User: What is the target, and where on it does the binder sit?

Expert: It is methylenetetrahydrofolate reductase from Fusobacteriales, a folate metabolism enzyme, or possibly one domain of it. The site combines a helical stretch with neighbouring strands and loops, mixing hydrophobic and polar side chains.

User: The binder is a nanobody, numbered sequentially along its chain rather than by an antibody scheme.

Target: MKNKVEAGTDFLTSQMFFDNDIFIKFKEKAEKLDIKVPLVAGIMPVTNAKQIKRIIELSKCSVPQKLDKLLEKYGDNPESMKKAGIMYASEQIIELLAYGIKGIHIYTMNKPEIAKEIMKNIEFAR

Starting nanobody: QVQLVESGGGLVQPGRSLRLSCAASGYTFDIFVMAWYRQAPGKQRELVASIFDNGNINYADSVKGRFTISRDNGKNTVYLQMNSLKPEDTAVYYCNVNVDDYWGQGTQVTVSS

Predicted starting complex, target first:
């Protein structure tokens, strides 16, 4: 487990992920280690192909084939990429909630309308 | 709109230290990642170090053990402590926030005898 508890925080976060299995495995390891602090999943909406490619380079995170195909198909069309990214993030969150994850943080990246649309999509699952 | 102001550069002899800082302003939401890049004459801008809001840090191999990145989330400021400076570290140093396309003017670091 490569994550750490930050000084002065009441929660534990994983490394960056676009594959939910990474966070789910992190949760399982934290439970086996009897870590009591709440877990928070940080969801990065993949709505801008250029920005996401840079984030992948910085974080060195793995990219699921599903996401890679969306970036290839829609990445050159900003409106399509935005809509596909909103749906991808919404599906990530719905799945995590089904696994009992209670702490979700959506990175707005200074575009709060994207986060609002995602929140609308997941309203039923809260 | 984000405004980035880099400072702390200068002319120093090899083996000396500098501390760079970058203040980010105009940002209305949480800063996910802050990073330092550098660009030497005739070369592409390259990543030096990055620090995420969860505390994860990455360094370029050329600076590991010599440079330390840190951030002050209360001030939206990122720092780069540069120790054991080498002539190869000569470049304009830029900070970046949230992997945005916006870049400030940078701060010049020159390491020369």
């Amino acid at each position: 487990m490569k994550n750490k508890v930050e000084a002065g925080t009441d929660f534990l976060t994983s490394q960056m992920f676009f594959d939910n299995d990474i966070f789910i495995k992190f949760k399982e390891k934290a439970e086996k280690l009897d870590i009591k602090v709440p877990l928070v999943a940080g969801i990065m909406p993949v709505t801008n192909a250029k920005q996401i490619k840079r984030i992948i380079e910085l974080s060195k995170c793995s990219v699921p084939q599903k996401l890679d195909k969306l970036l290839e198909k829609y990445g050159d069309n900003p409106e399509s990429m935005k809509k596909a990214g909103i749906m991808y993030a919404s599906e990530q969150i719905i799945e995590l909630l089904a696994y009992g994850i209670k702490g979700i943080h959506i990175y707005t990246m200074n575009k709060p309308e994207i986060a609002k649309e995602i929140m609308k999509n997941i309203e039923f699952a809260r | 709109q984000v405004q980035l102001v880099e400072s702390g550069g200068g002319l120093v002899q090899p083996g000396r230290s500098l501390r760079l800082s970058c203040a980010a302003s105009g940002y209305t939401f949480d800063i996910f990642v802050m990073a330092w890049y550098r660009q030497a004459p005739g070369k592409q801008r390259e990543l030096v170090a990055s620090i995420f809001d969860n505390g994860n840090i990455n360094y370029a191999d050329s600076v590991k053990g010599r440079f330390t990145i840190s951030r002050d989330n209360g001030k939206n400021t990122v720092y780069l402590q540069m120790n054991s400076l080498k002539p190869e570290d000569t470049a304009v140093y830029y900070c970046n926030v949230n992997v945005d396309d916006y870049w400030g003017q940078g701060t010049q670091v020159t390491v020369s005898s």

How do they meet?

Expert: All structures and outcomes here are computed, with nothing measured in an experiment. The binder's F32, in CDR1, occupies a hydrophobic patch of target M16, M44, I55, Y107 and M109. In CDR2, F52 rests against target L58 and S59, and D53 hydrogen-bonds to target Y107. CDR3 lies along the target's helix around R54. Each mutant is compared with the reference, the best design so far.

User: Is N54A with V99S a neutral change for binding?

Expert: No, it is predicted to be beneficial, and this mutant becomes the reference. In CDR2, alanine gives up N54's faint contacts with target K4 and T13 to Q15. In CDR3, S99 keeps valine's contacts with target R54 and I55, loses L58, and adds a backbone hydrogen bond to R54. A small polar residue may suit that partly charged surface, but neither mutation can be credited alone.

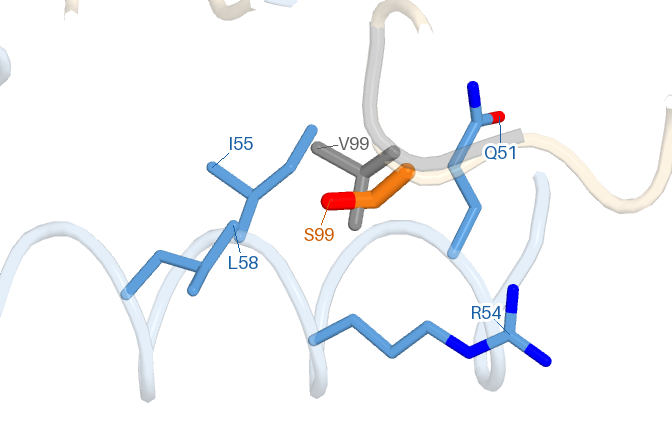
V99S near target Q51, R54, I55 and L58, with the old side chain gray, the new one orange and target residues blue. Here and below, any dashes link polar atoms that lie close in one sampled model; only those that persist from model to model count as bonds in the text.

User: If F32L and F52N are made, does binding suffer?

Expert: Yes, predicted binding suffers badly. L32 touches only target Y107, losing M16, M44 and I55, while N52 merely grazes target L58 and S59. Shrinking both aromatic residues together probably leaves too little hydrophobic surface in contact.

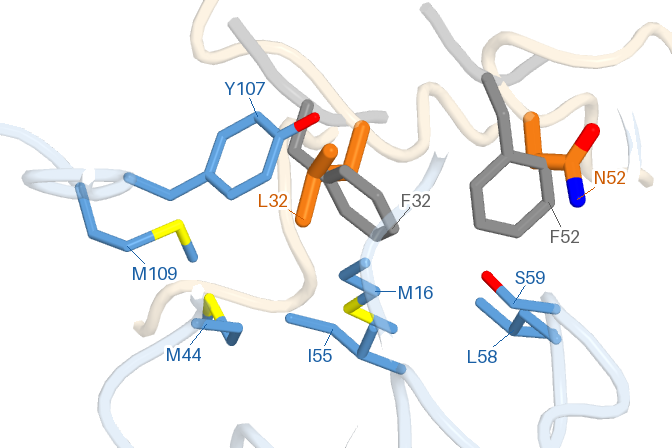
F32L and F52N with target M16, M44, I55, L58, S59 and Y107.

User: Would D53S with S99V tighten or loosen the grip?

Expert: Loosen it greatly, according to the prediction. The pair replaces the aspartate bonded to target Y107 and restores the original valine beside target R54. The model cannot place this mutant reliably, so there are no new contacts to interpret.

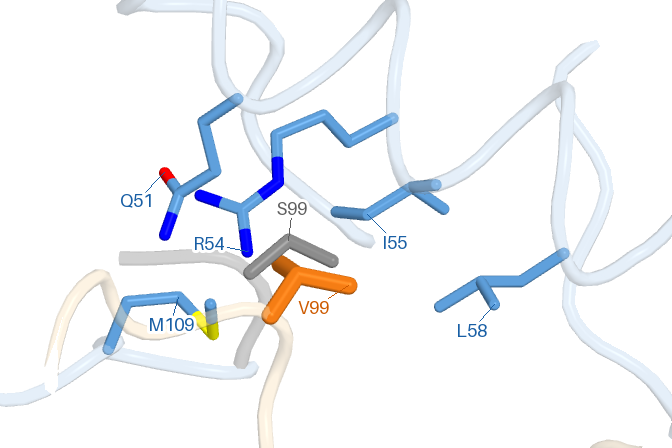
S99V beside target Q51, R54, I55 and L58.

User: Do F52Y and D101Y improve binding?

Expert: No, they make predicted binding far worse, and the binder's placement is again uncertain. One adds a hydroxyl to the ring against target L58 and S59; the other removes CDR3's salt bridges to target K50 and R54. Either could be responsible.

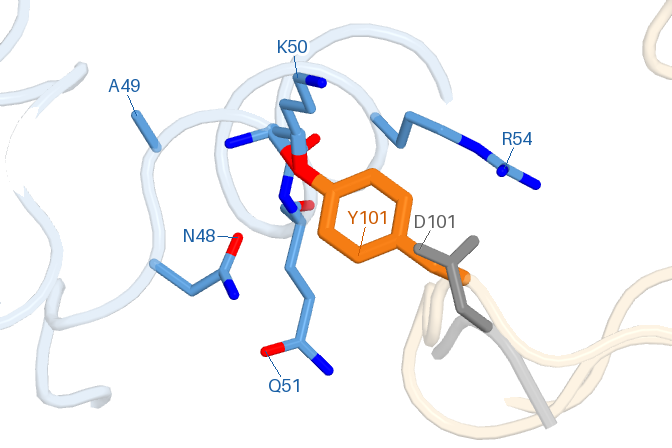
D101Y near target K50, Q51 and R54.

User: Is the F32W, N56K mutant an improvement over the reference?

Expert: No, it is a large predicted step backward. W32 keeps phenylalanine's contacts and also reaches target M109. In CDR2, K56 trades asparagine's contact with target K2 for a hydrogen bond to the target's S59 backbone. These contacts don't explain the decline, though tryptophan's bulk or lysine's charge might.

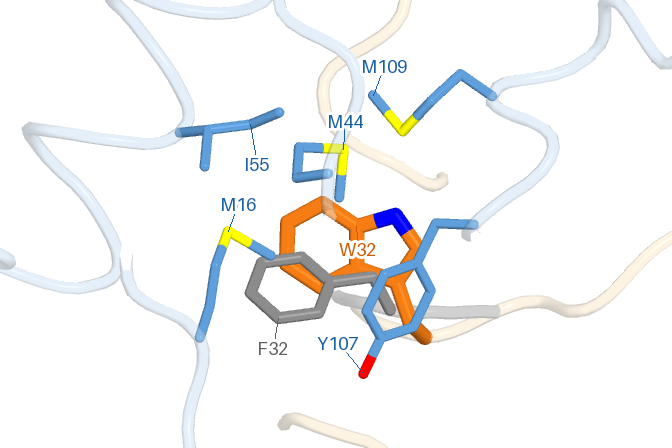
F32W among target M16, M44, I55, Y107 and M109.

User: Are Y27W and F29S neutral as far as binding goes?

Expert: Yes, about neutral in the prediction, so the reference stays. Both are in CDR1. W27 only brushes target N110, where tyrosine rested, and S29 largely gives up phenylalanine's contacts with target T108 and P112. Those contacts seem to contribute little, although the binder's V33 gains one with target L58, which might compensate.

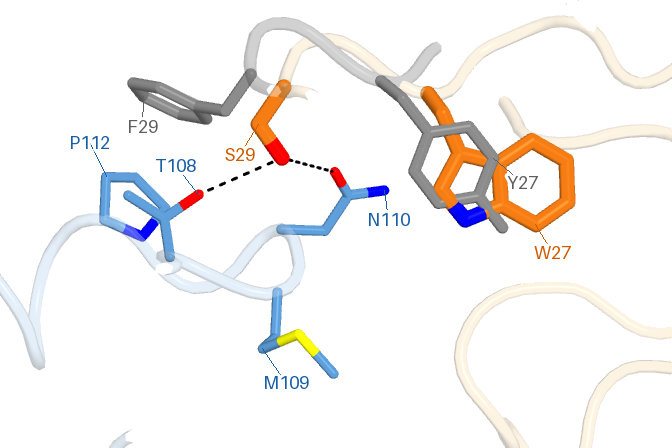
Y27W and F29S near target T108, N110 and P112.

User: If D53S is made alone, does binding suffer?

Expert: Yes, it is predicted to weaken. Serine hydrogen-bonds to target Y107 just as aspartate does, so the contacts offer no explanation. The shorter, uncharged side chain may be a poorer partner in this particular setting.

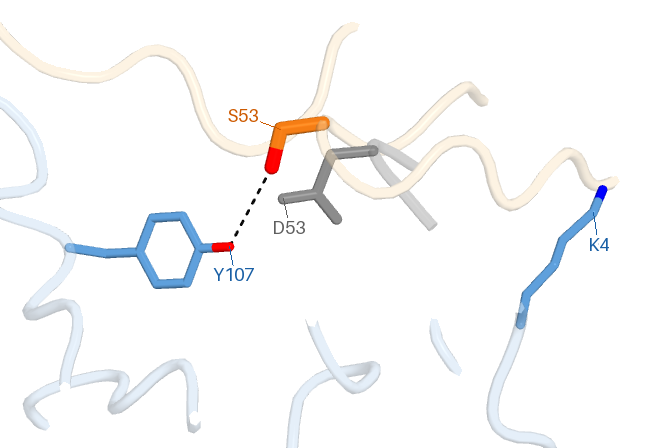
D53S near target K4 and Y107.

User: Would F29K with S99M tighten or loosen the grip?

Expert: The model expects a much looser grip. K29 leaves target T108 and P112 for N110, and M99 adds target L58 to serine's contacts. The whole binder shifts: its F32 exchanges target M16 for M109, and its N98 loses a backbone hydrogen bond to target Q51. Local gains may come at the expense of the overall fit.

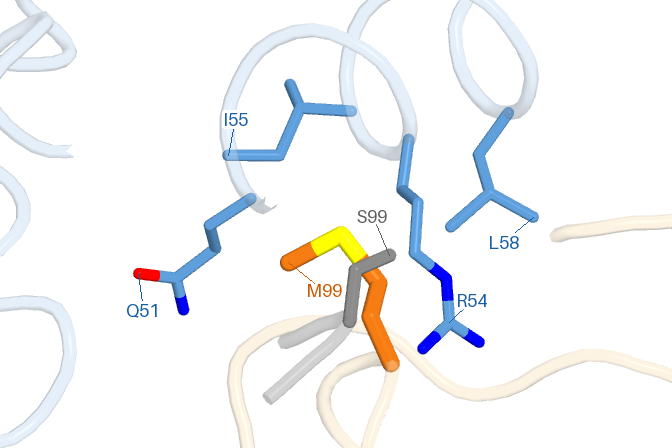
S99M against target Q51, R54, I55 and L58.

User: Do F32Q and F52V improve binding?

Expert: No, predicted binding gets worse. Q32 touches target M44 and hydrogen-bonds to Y107 but loses M16 and I55, and the binder's D53 loses its own bond to Y107. V52 retains target S59 but not L58. New hydrogen bonds from the binder's N56 and N58 apparently cannot replace the lost hydrophobic packing.

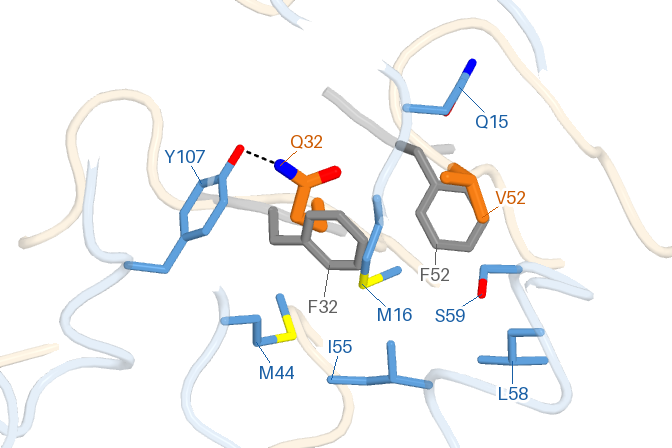
F32Q and F52V with target M16, M44, I55, L58, S59 and Y107.

User: Is F32L with D53S an improvement over the reference?

Expert: Yes, a predicted improvement, and it becomes the reference. L32 keeps all of phenylalanine's partners and adds target M109, while S53 maintains the bond to target Y107. The binder's F52 now reaches target I55, and its S50 meets target L58.

Since D53S alone is unfavorable, the gain seems to need leucine, whose flexible, branched side chain may fit the patch better. Yet F32L fares badly alongside F52N, so its value probably depends on the residues at binder positions 52 and 53.

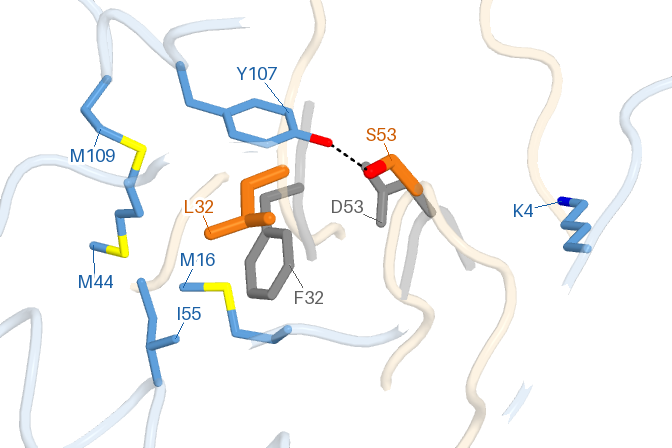
F32L and D53S with target M16, M44, I55, Y107 and M109.

User: Is L32N a neutral change?

Expert: No, it is predicted to be highly detrimental. Asparagine keeps target M44 and Y107 but loses M16, I55 and M109. It is close to leucine in size, so this single mutation suggests that the patch needs a nonpolar occupant. An amide would have to shed water there with little in return.

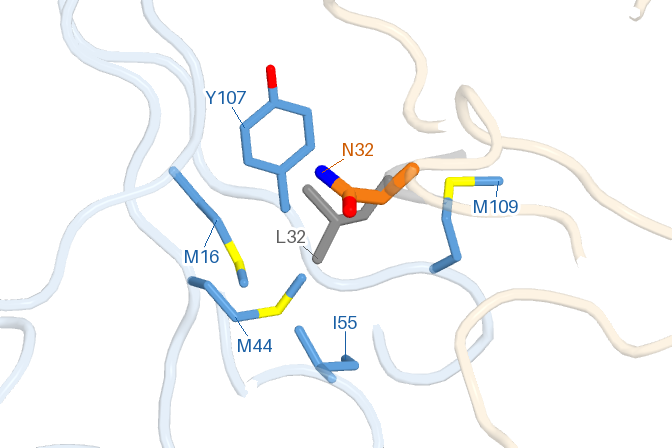
L32N among target M16, M44, I55, Y107 and M109.

User: If F29K and L32D are made, does binding suffer?

Expert: Yes, severely, in the prediction. D32 abandons target M16, M44 and I55 and hydrogen-bonds to T108 and the M109 backbone. K29 moves from target T108 to N110 and P112. The binder shifts, and its S53 loses the bond to target Y107. Plausibly the charged aspartate seeks polar partners and leaves the patch uncovered, though lysine may share the blame.

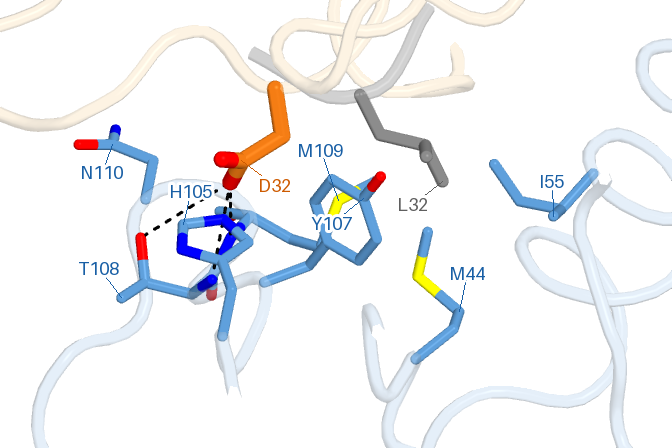
L32D near target M44, I55, Y107, T108 and M109.

User: Would L32F with S99P tighten or loosen the grip?

Expert: Loosen it sharply, the model says. The restored F32 misses target I55 and M109, and the binder's S53 loses its bond to target Y107. P99 adds contacts along the target's helix, but its backbone bonds to Q51 instead of R54. Phenylalanine alongside S53 is already known to be less favored, and proline's rigidity may add to the cost.

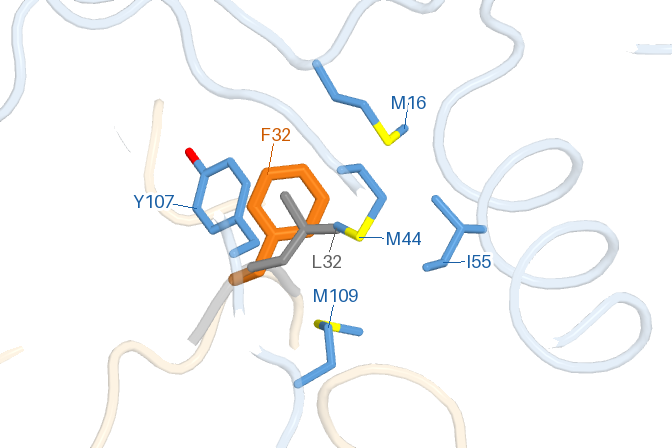
L32F among target M16, M44, I55, Y107 and M109.

User: Does I57T improve binding?

Expert: No, it is predicted to be roughly neutral, and it is not kept. Neither side chain at this CDR2 position makes lasting contact with the target. Nearby, the binder's F52 gains target M16 while its N58 loses a hydrogen bond to the target's L58 backbone, changes that may offset each other.

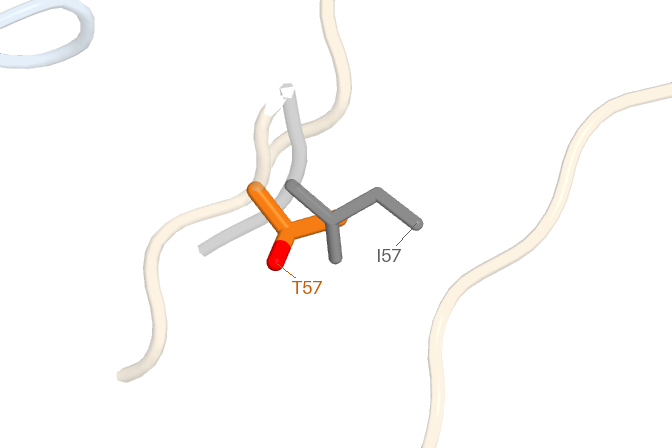
I57T, with no target residue close enough to be drawn.

User: Is the N56S mutant an improvement over the reference?

Expert: Yes, it improves predicted binding and becomes the reference. Asparagine only skims target Q15 and S59, and serine only Q15. The gains appear in CDR1, where T28 hydrogen-bonds to target T108, and D30 bonds to target H105 and lies against Y107. A smaller residue at the rim may let the binder settle differently, but that link is an inference.

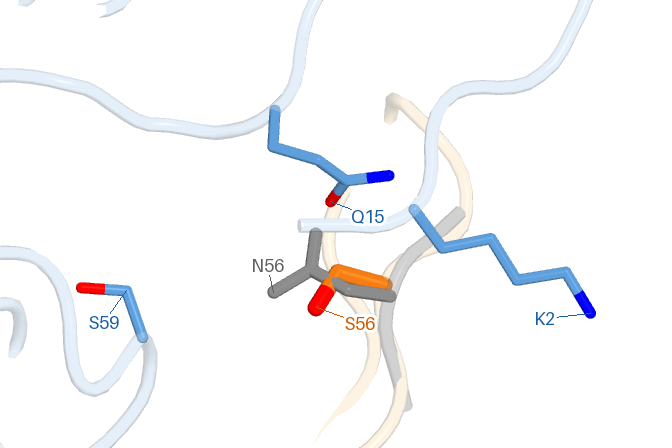
N56S near target K2, Q15 and S59.

User: Is V33P neutral as far as binding goes?

Expert: No, it is computed to be very harmful, with no dependable placement of the binder. V33 has only slight contact with target I55 and L58, so the cause is probably structural. Proline restricts the backbone and removes its amide hydrogen, right next to the binder's L32.

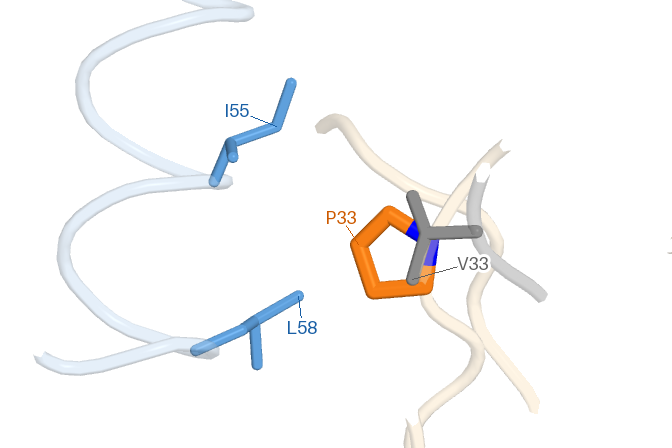
V33P near target I55 and L58.

User: If S99D is made, does binding suffer?

Expert: Yes, predicted binding declines. Aspartate forms a salt bridge with target R54 but loses serine's contact with I55. In CDR1, T28 and D30 lose their hydrogen bonds to target T108, although F29 gains contacts there. An exposed salt bridge competes with water and may not repay those losses.

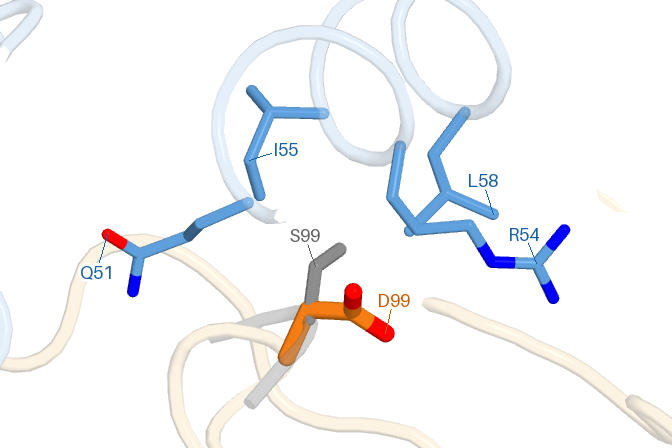
S99D beside target Q51, R54, I55 and L58.

User: Which design comes out best overall?

Expert: The one carrying F32L, D53S, N54A, N56S and V99S. It is predicted to bind far better than the starting nanobody, with a confidently modelled interface.

Final nanobody: QVQLVESGGGLVQPGRSLRLSCAASGYTFDILVMAWYRQAPGKQRELVASIFSAGSINYADSVKGRFTISRDNGKNTVYLQMNSLKPEDTAVYYCNVNSDDYWGQGTQVTVSS

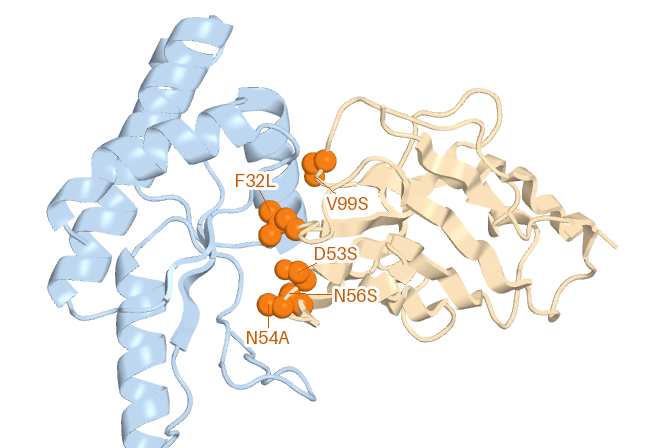
The final complex, with the target pale blue, the binder pale orange and side chains that differ from the start as orange spheres.

User: What does this target want from a binder?

Expert: The predictions favor a hydrophobic centre. Binder position 32 should cover target M16, M44, I55, Y107 and M109, best with leucine when F52 and S53 accompany it. Phenylalanine at binder position 52 extends that cover to target L58 and S59, and every mutant replacing it fares worse, though always with a second mutation.

Around that centre, they favor small residues: S53 bonding to target Y107, S56 at the rim and, on paired evidence, A54 and S99. The binder's G26, T28 and D30 supply hydrogen bonds along the target's H105 to N110 stretch, while its N58 and N98 bond to target L58 and Q51. Binder positions 27, 29 and 57 show some tolerance.

The predictions argue against polar or charged residues at binder position 32, proline at 33 and aspartate at 99. An added hydrogen bond or salt bridge is not expected to help if it disturbs the fit elsewhere.